# Nanobody replacements against a DUF3990 domain-containing protein

The surface this nanobody covers is a patchwork of helices, strands and loops, where aromatic and aliphatic side chains lie among charged groups and exposed backbone. It belongs to a DUF3990 domain-containing protein from the Terrabacteria group. All structures and binding outcomes here are computed, and none has been measured.

Target sequence: MSDVPTSELVTLYHGTSVDSALDILNNGLNIDKLTALQSGGAEQLGTGWYAAFDPEVAWFFASLAPGAQQGYTVVEARVPQAELHDMEANGLVVRSRIAGVPFDAGQYRFVPSAFEQLNRIVEFRPYRESSQ

Starting binder sequence: EVQLVESGGGVVQPGGSLRLSCAASGFTESIFRMYWYRQAAGIERELIASIFRSGRIFYVDSVKGRFTISRDNSENTMYLQMNSLRAEDTGLYYCAADVLYPTTVVEYLYKYWGQGTLVTVSS

Residues are numbered sequentially along each chain, without an antibody numbering scheme. Each mutant is compared with the parent sequence, meaning the best design so far, and its replacements are carried forward only if it ranks higher.

## T104D/E107N

Problem: In the binder's CDR3, Thr104 makes a backbone hydrogen bond to target Arg128. Binder Glu107 lies against target Arg128 and hydrogen-bonds with Thr73, Glu129 and Ser130. What happens with aspartate at 104 and asparagine at 107?

Solution: Predicted affinity decreases sharply, and the binder cannot be placed reliably. The shorter asparagine may fall short of the glutamate's partners, although this mutant cannot separate the two replacements.

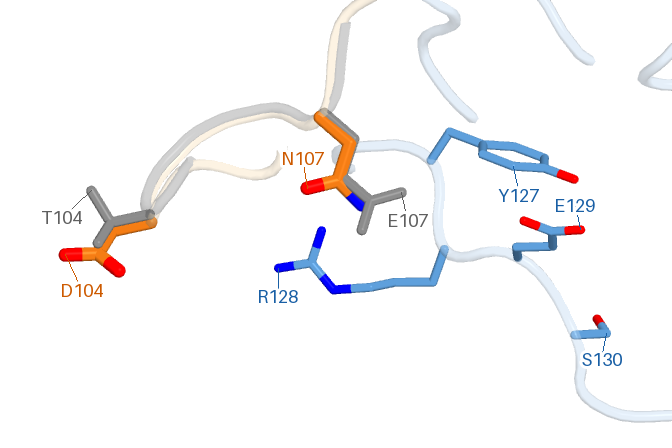
T104D/E107N beside target Tyr127, Arg128, Glu129 and Ser130, with old side chains gray, new ones orange and target residues blue. In every panel, a dashed line is a polar contact in that particular model; the text goes by what most predictions agree on, which may be fewer bonds.

## E107G

Problem: Binder Glu107 bonds to target Thr73 through its backbone, while its side chain reaches Ser130 and the backbone of Glu129. How does glycine compare?

Solution: It ranks far lower, with no dependable binding geometry. Glycine still has the backbone groups, so the cost probably comes from the missing side chain, added flexibility, or both.

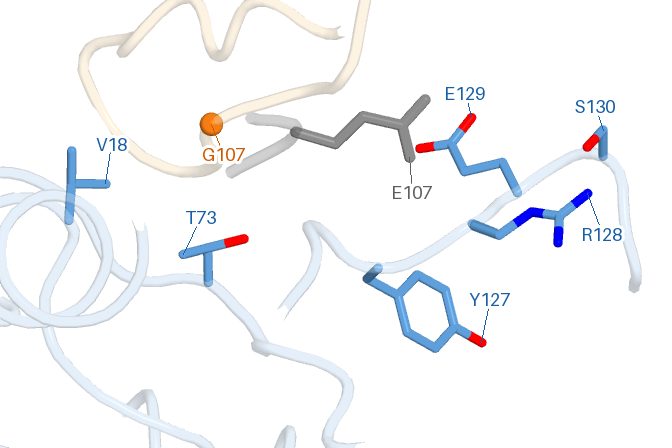
E107G with target Val18, Thr73 and Tyr127 through Ser130.

## I57Y/T104Y

Problem: Binder Ile57, in CDR2, has no lasting target contact, and Thr104 bonds through its backbone to target Arg128. What if both become tyrosine?

Solution: Predicted affinity is about unchanged, so the parent sequence stays. Tyr57 finds no steady partner, and Tyr104 keeps the bond to Arg128, plausibly because a backbone bond can survive a change of side chain.

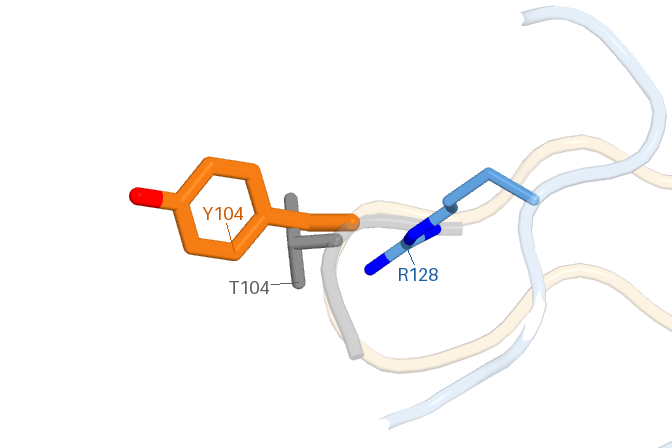
T104Y next to target Arg128.

## R53F

Problem: Arg53, in the binder's CDR2, only grazes target Glu129. What is the effect of exchanging its charge for a phenylalanine ring?

Solution: The mutant ranks about level with the parent sequence. Phe53 makes no persistent contact, which suggests that the arginine's glancing one contributes little in this design.

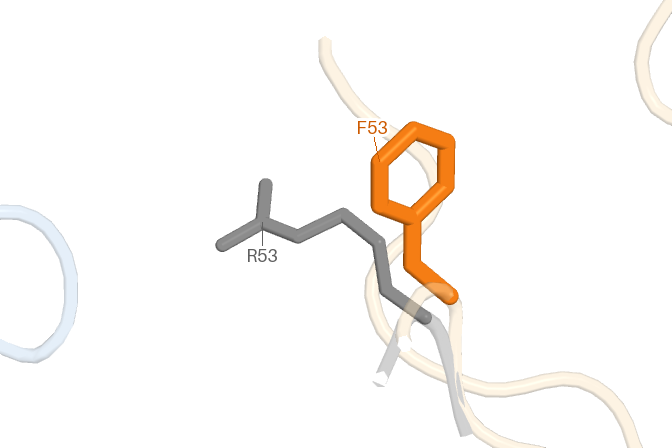
R53F, with the old binder overlaid on the new pose and no target residue near enough to draw.

## S54K/L109W

Problem: Binder Ser54, in CDR2, has no steady partner. Leu109, in CDR3, rests against target Trp59 and Tyr72 and pairs backbone to backbone with Tyr72. How do lysine at 54 and tryptophan at 109 fare?

Solution: The pair is disfavored by the calculation, and the modelled complex is uncertain. Tryptophan may be too bulky for the leucine's place, but the lysine's share is not isolated here.

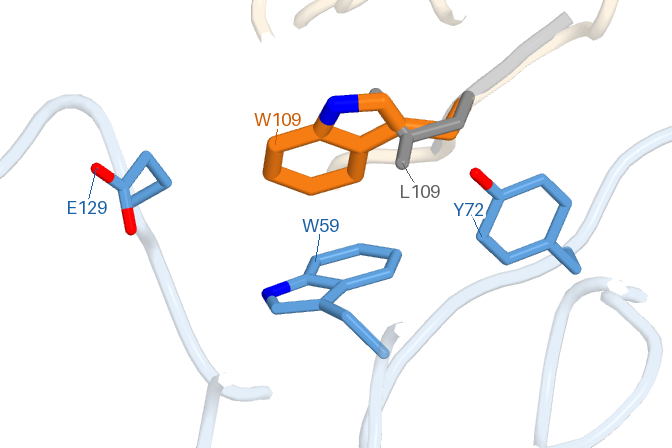
L109W among target Trp59, Tyr72 and Glu129.

## T103M/L109Y

Problem: In the binder's CDR3, Thr103 makes a backbone hydrogen bond to target Arg128, and Leu109 meets target Trp59 and Tyr72. What follows from methionine at 103 and tyrosine at 109?

Solution: This mutant comes out far behind in the prediction and has no trustworthy pose. A flat ring with a polar tip may fit poorly where branched leucine sits, though the methionine could also contribute.

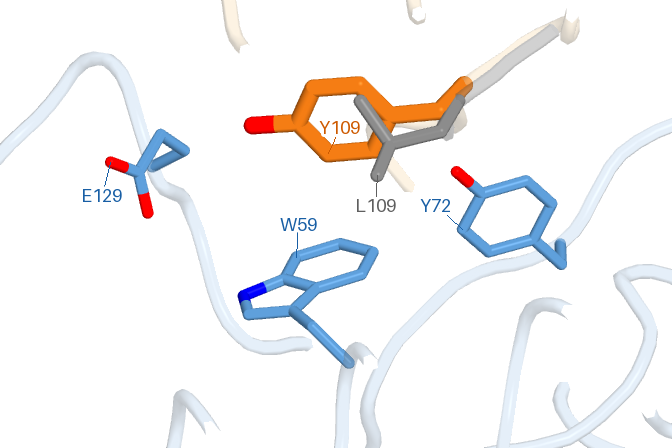
L109Y near target Trp59, Tyr72 and Glu129.

## E107R

Problem: Binder Glu107 lies against target Arg128 and hydrogen-bonds with Thr73, Glu129 and Ser130. What does reversing its charge do?

Solution: Arginine is computed to be strongly unfavorable, and its contacts cannot be assigned with confidence. A carboxylate accepts hydrogen bonds whereas arginine's side chain donates them, so it probably cannot serve the same partners. It may also repel Arg128.

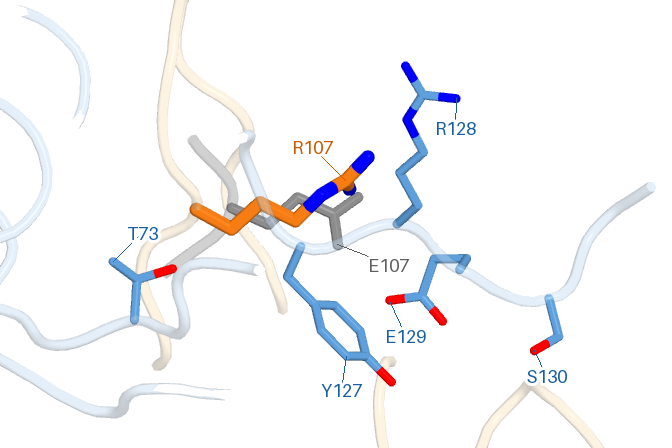
E107R with target Thr73 and Tyr127 through Ser130.

## F58I

Problem: Phe58, in the binder's CDR2, leans on Pro102 in a target loop. How does isoleucine compare with the ring?

Solution: The calculation has no clear preference, and phenylalanine stays. Ile58 touches target Pro102 and also Phe103, so this patch seems to accept either aromatic or aliphatic packing.

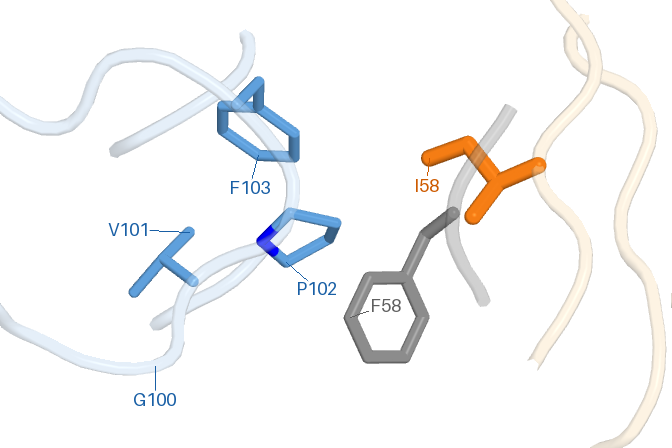
F58I beside target Gly100, Val101, Pro102 and Phe103.

## T104D/E107R

Problem: Binder Thr104 bonds to target Arg128, and Glu107 engages target Thr73 and Arg128 through Ser130. What if position 104 gains a negative charge while 107 turns positive?

Solution: The mutant ranks far lower and yields no reliable complex. E107R alone does likewise, so a carboxylate at 104 apparently cannot compensate for it.

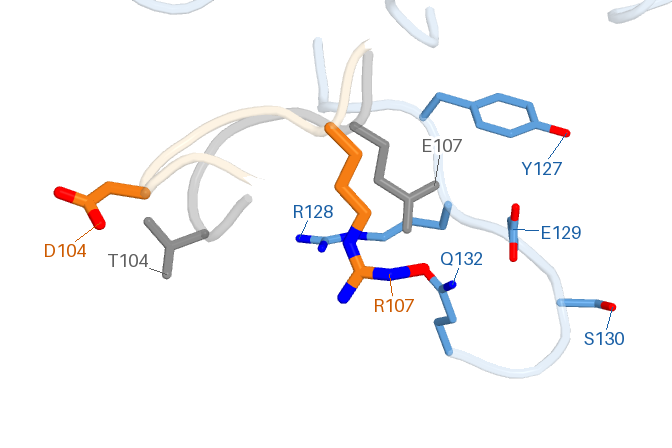
T104D/E107R with target Tyr127 through Ser130 and Gln132.

## L109W

Problem: Binder Leu109 sits against the rings of target Trp59 and Tyr72. What does tryptophan do here when binder Ser54 is left alone?

Solution: Predicted affinity decreases greatly, and no convincing pose emerges. Tryptophan is therefore sufficient for a loss, perhaps because its large indole disturbs the backbone pairing with Tyr72.

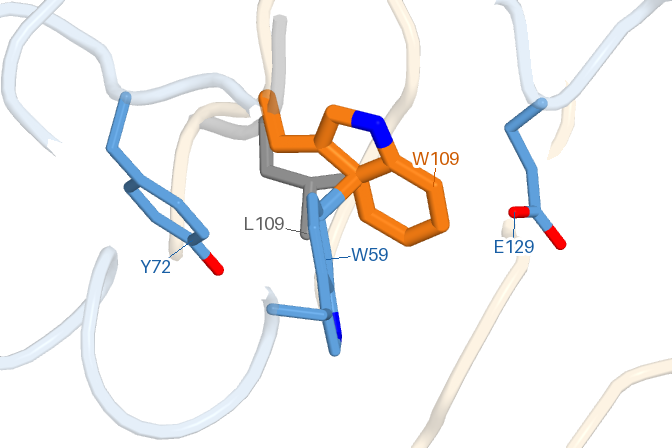
L109W with target Trp59, Tyr72 and Glu129.

## L109F

Problem: Phenylalanine is smaller than tryptophan and lacks tyrosine's hydroxyl. How does it fare in place of binder Leu109, against target Trp59 and Tyr72?

Solution: It comes out behind in the prediction, though less severely than tryptophan alone. The binder's placement is again uncertain. Since phenylalanine is also hydrophobic, shape probably matters here.

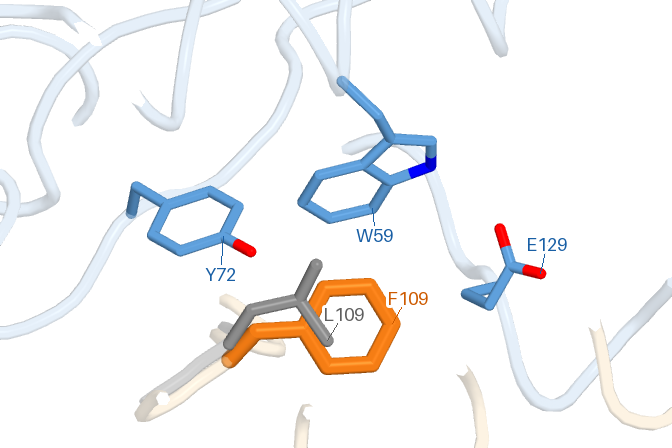
L109F beside target Trp59, Tyr72 and Glu129.

## F32L/K111R

Problem: Binder Phe32, in CDR1, rests on target Glu129, while Lys111, in CDR3, just brushes target Tyr72. What comes of leucine at 32 and arginine at 111?

Solution: Predicted affinity increases, and both replacements enter the parent sequence. Leu32 still contacts Glu129, and Arg111 hydrogen-bonds to Tyr72. Target Glu56 also changes its salt-bridge partner from binder Arg56 to Arg33. Arginine's longer reach at 111 may help, but neither replacement can be credited alone.

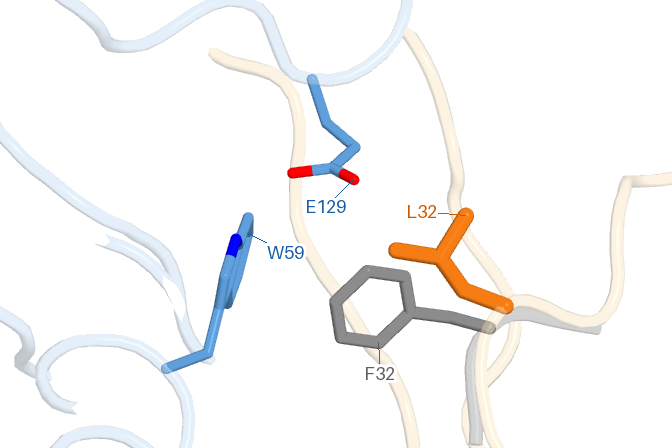
F32L near target Trp59 and Glu129.

## L109R/Y110K

Problem: Binder Leu109 contacts target Trp59 and Tyr72, and its neighbor Tyr110 lies on target Gln70. What if both become positively charged?

Solution: The pair is strongly disfavored by the calculation. Arg109 keeps the leucine's partners and backbone bond, and Lys110 touches Gln70 and Gly71. However, binder Leu32 loses target Glu129, and binder Arg33 loses target Glu56 and Trp59. Partly burying a charge at 109 may be costly, though either replacement could be responsible.

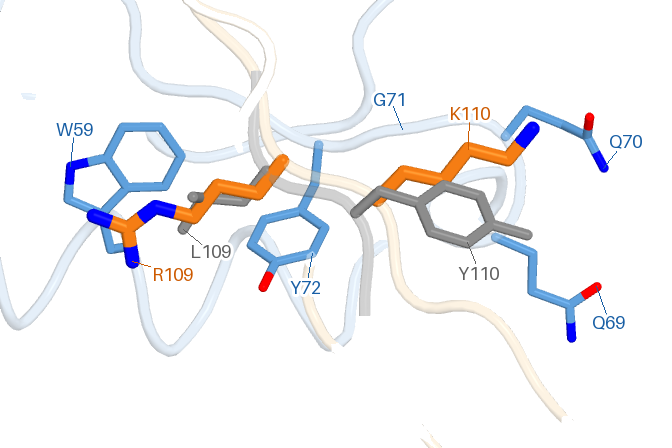
L109R/Y110K with target Trp59 and Gln69 through Tyr72.

## R56I

Problem: Arg56, in the binder's CDR2, now only skims target Asp54, Glu56 and Phe103. What does a shorter, nonpolar isoleucine change?

Solution: Predicted affinity holds roughly steady, and arginine is retained. Ile56 has no consistent contact, suggesting that this parent sequence depends little on the position.

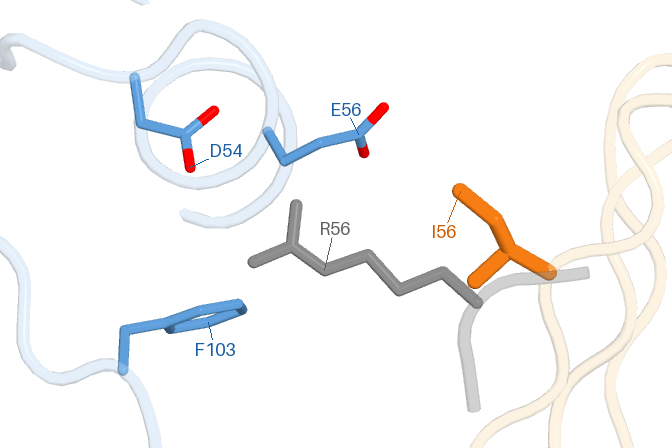
R56I near target Asp54, Glu56 and Phe103.

## P102S

Problem: The binder's own Pro102, in CDR3, makes no sustained contact with the target. How does serine compare?

Solution: It ranks higher, and P102S joins the parent sequence. Ser102 has no steady partner either, and the backbone bonds from binder Thr103 and Thr104 to target Arg128 disappear. The contacts do not explain the gain. Removing proline's ring may let the loop relax.

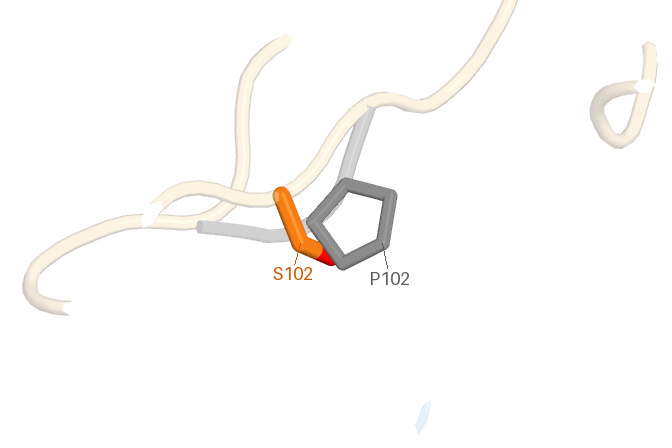
P102S, with no target residue close enough to be drawn.

## Y110N

Problem: Binder Tyr110 lies against target Gln70. What is the effect of a small, polar asparagine?

Solution: The replacement is computed to be unfavorable. Asn110 hydrogen-bonds to the backbone of target Gly71 but gives up the packing against Gln70. The new bond, which must compete with water, is probably worth less than the ring's broad contact.

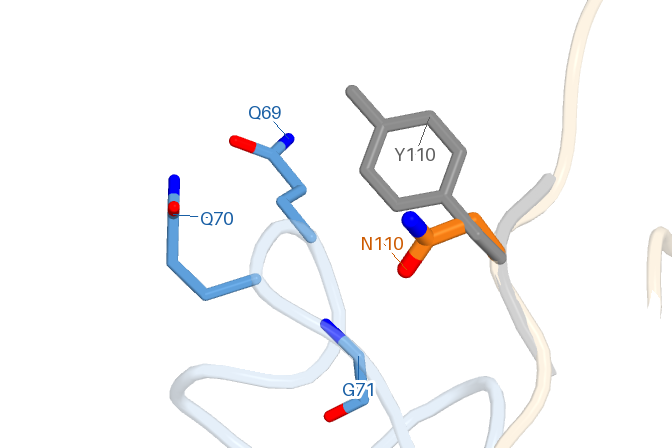
Y110N beside target Gln69, Gln70 and Gly71.

## R33S

Problem: Arg33, in the binder's CDR1, forms a salt bridge with target Glu56 and rests against Trp59. What happens when it is shortened to serine?

Solution: The mutant comes out ahead in the prediction, and R33S is kept. Ser33 has no stable contact, but binder Leu47, in the framework, shifts from target Pro102 to Phe60. Binder Phe52 picks up target Pro102, and binder Arg53 hydrogen-bonds to the backbone of target Glu129. Removing a long side chain may allow the surrounding surfaces to settle together.

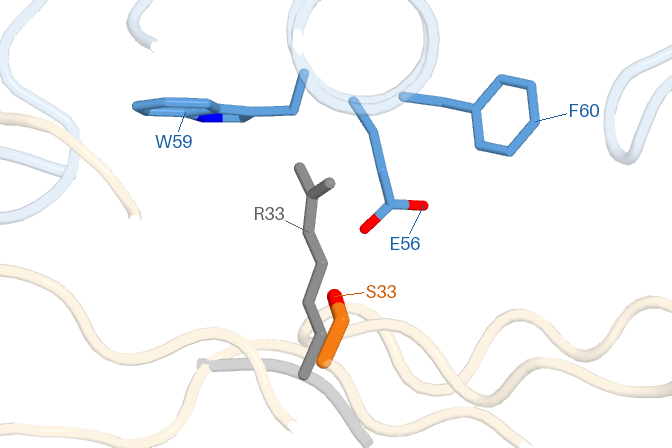
R33S with target Glu56, Trp59 and Phe60.

## F32L/R33S/P102S/K111R

The best design overall carries these replacements. It ranks far higher than the starting binder, and its interface is predicted with confidence.

Final binder sequence: EVQLVESGGGVVQPGGSLRLSCAASGFTESILSMYWYRQAAGIERELIASIFRSGRIFYVDSVKGRFTISRDNSENTMYLQMNSLRAEDTGLYYCAADVLYSTTVVEYLYRYWGQGTLVTVSS

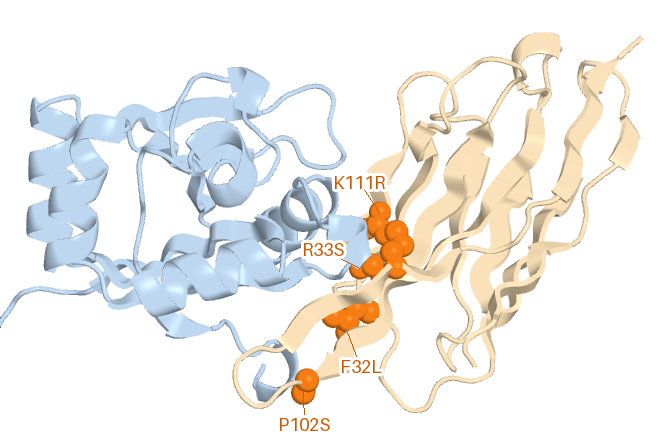
The whole final complex, with the target pale blue, the binder pale orange and side chains that differ from the start as orange spheres.

## What this target wants from a binder

The predictions favor a CDR3 anchored by Glu107 and Leu109. Glutamate supplies hydrogen-bond acceptors for target Ser130 and the backbone of Glu129, while leucine offers a compact, branched hydrocarbon to target Trp59 and Tyr72. Every mutant that alters either position ranks lower. Nearby, tyrosine is favored over asparagine at binder position 110, against target Gln70. Binder Val105 and Tyr108 cover target Leu22 and Val18, respectively, though neither is varied here.

Around this core, the calculation favors serine at binder positions 33 and 102, neither in steady contact, and Leu32 together with Arg111. Binder Leu47, Phe52 and Phe58 cover the nonpolar patch of target Phe60 and Val101 through Phe103, with isoleucine about as good at 58. Binder Arg53 and Arg56 form salt bridges in the final model, although replacing either in an earlier parent sequence makes little difference.

The predictions argue against removing or reversing the charge at binder position 107 and against aromatic rings at 109. They also disfavor placing positive charges at 109 and 110 together, or trading the ring at 110 for asparagine's hydrogen bond.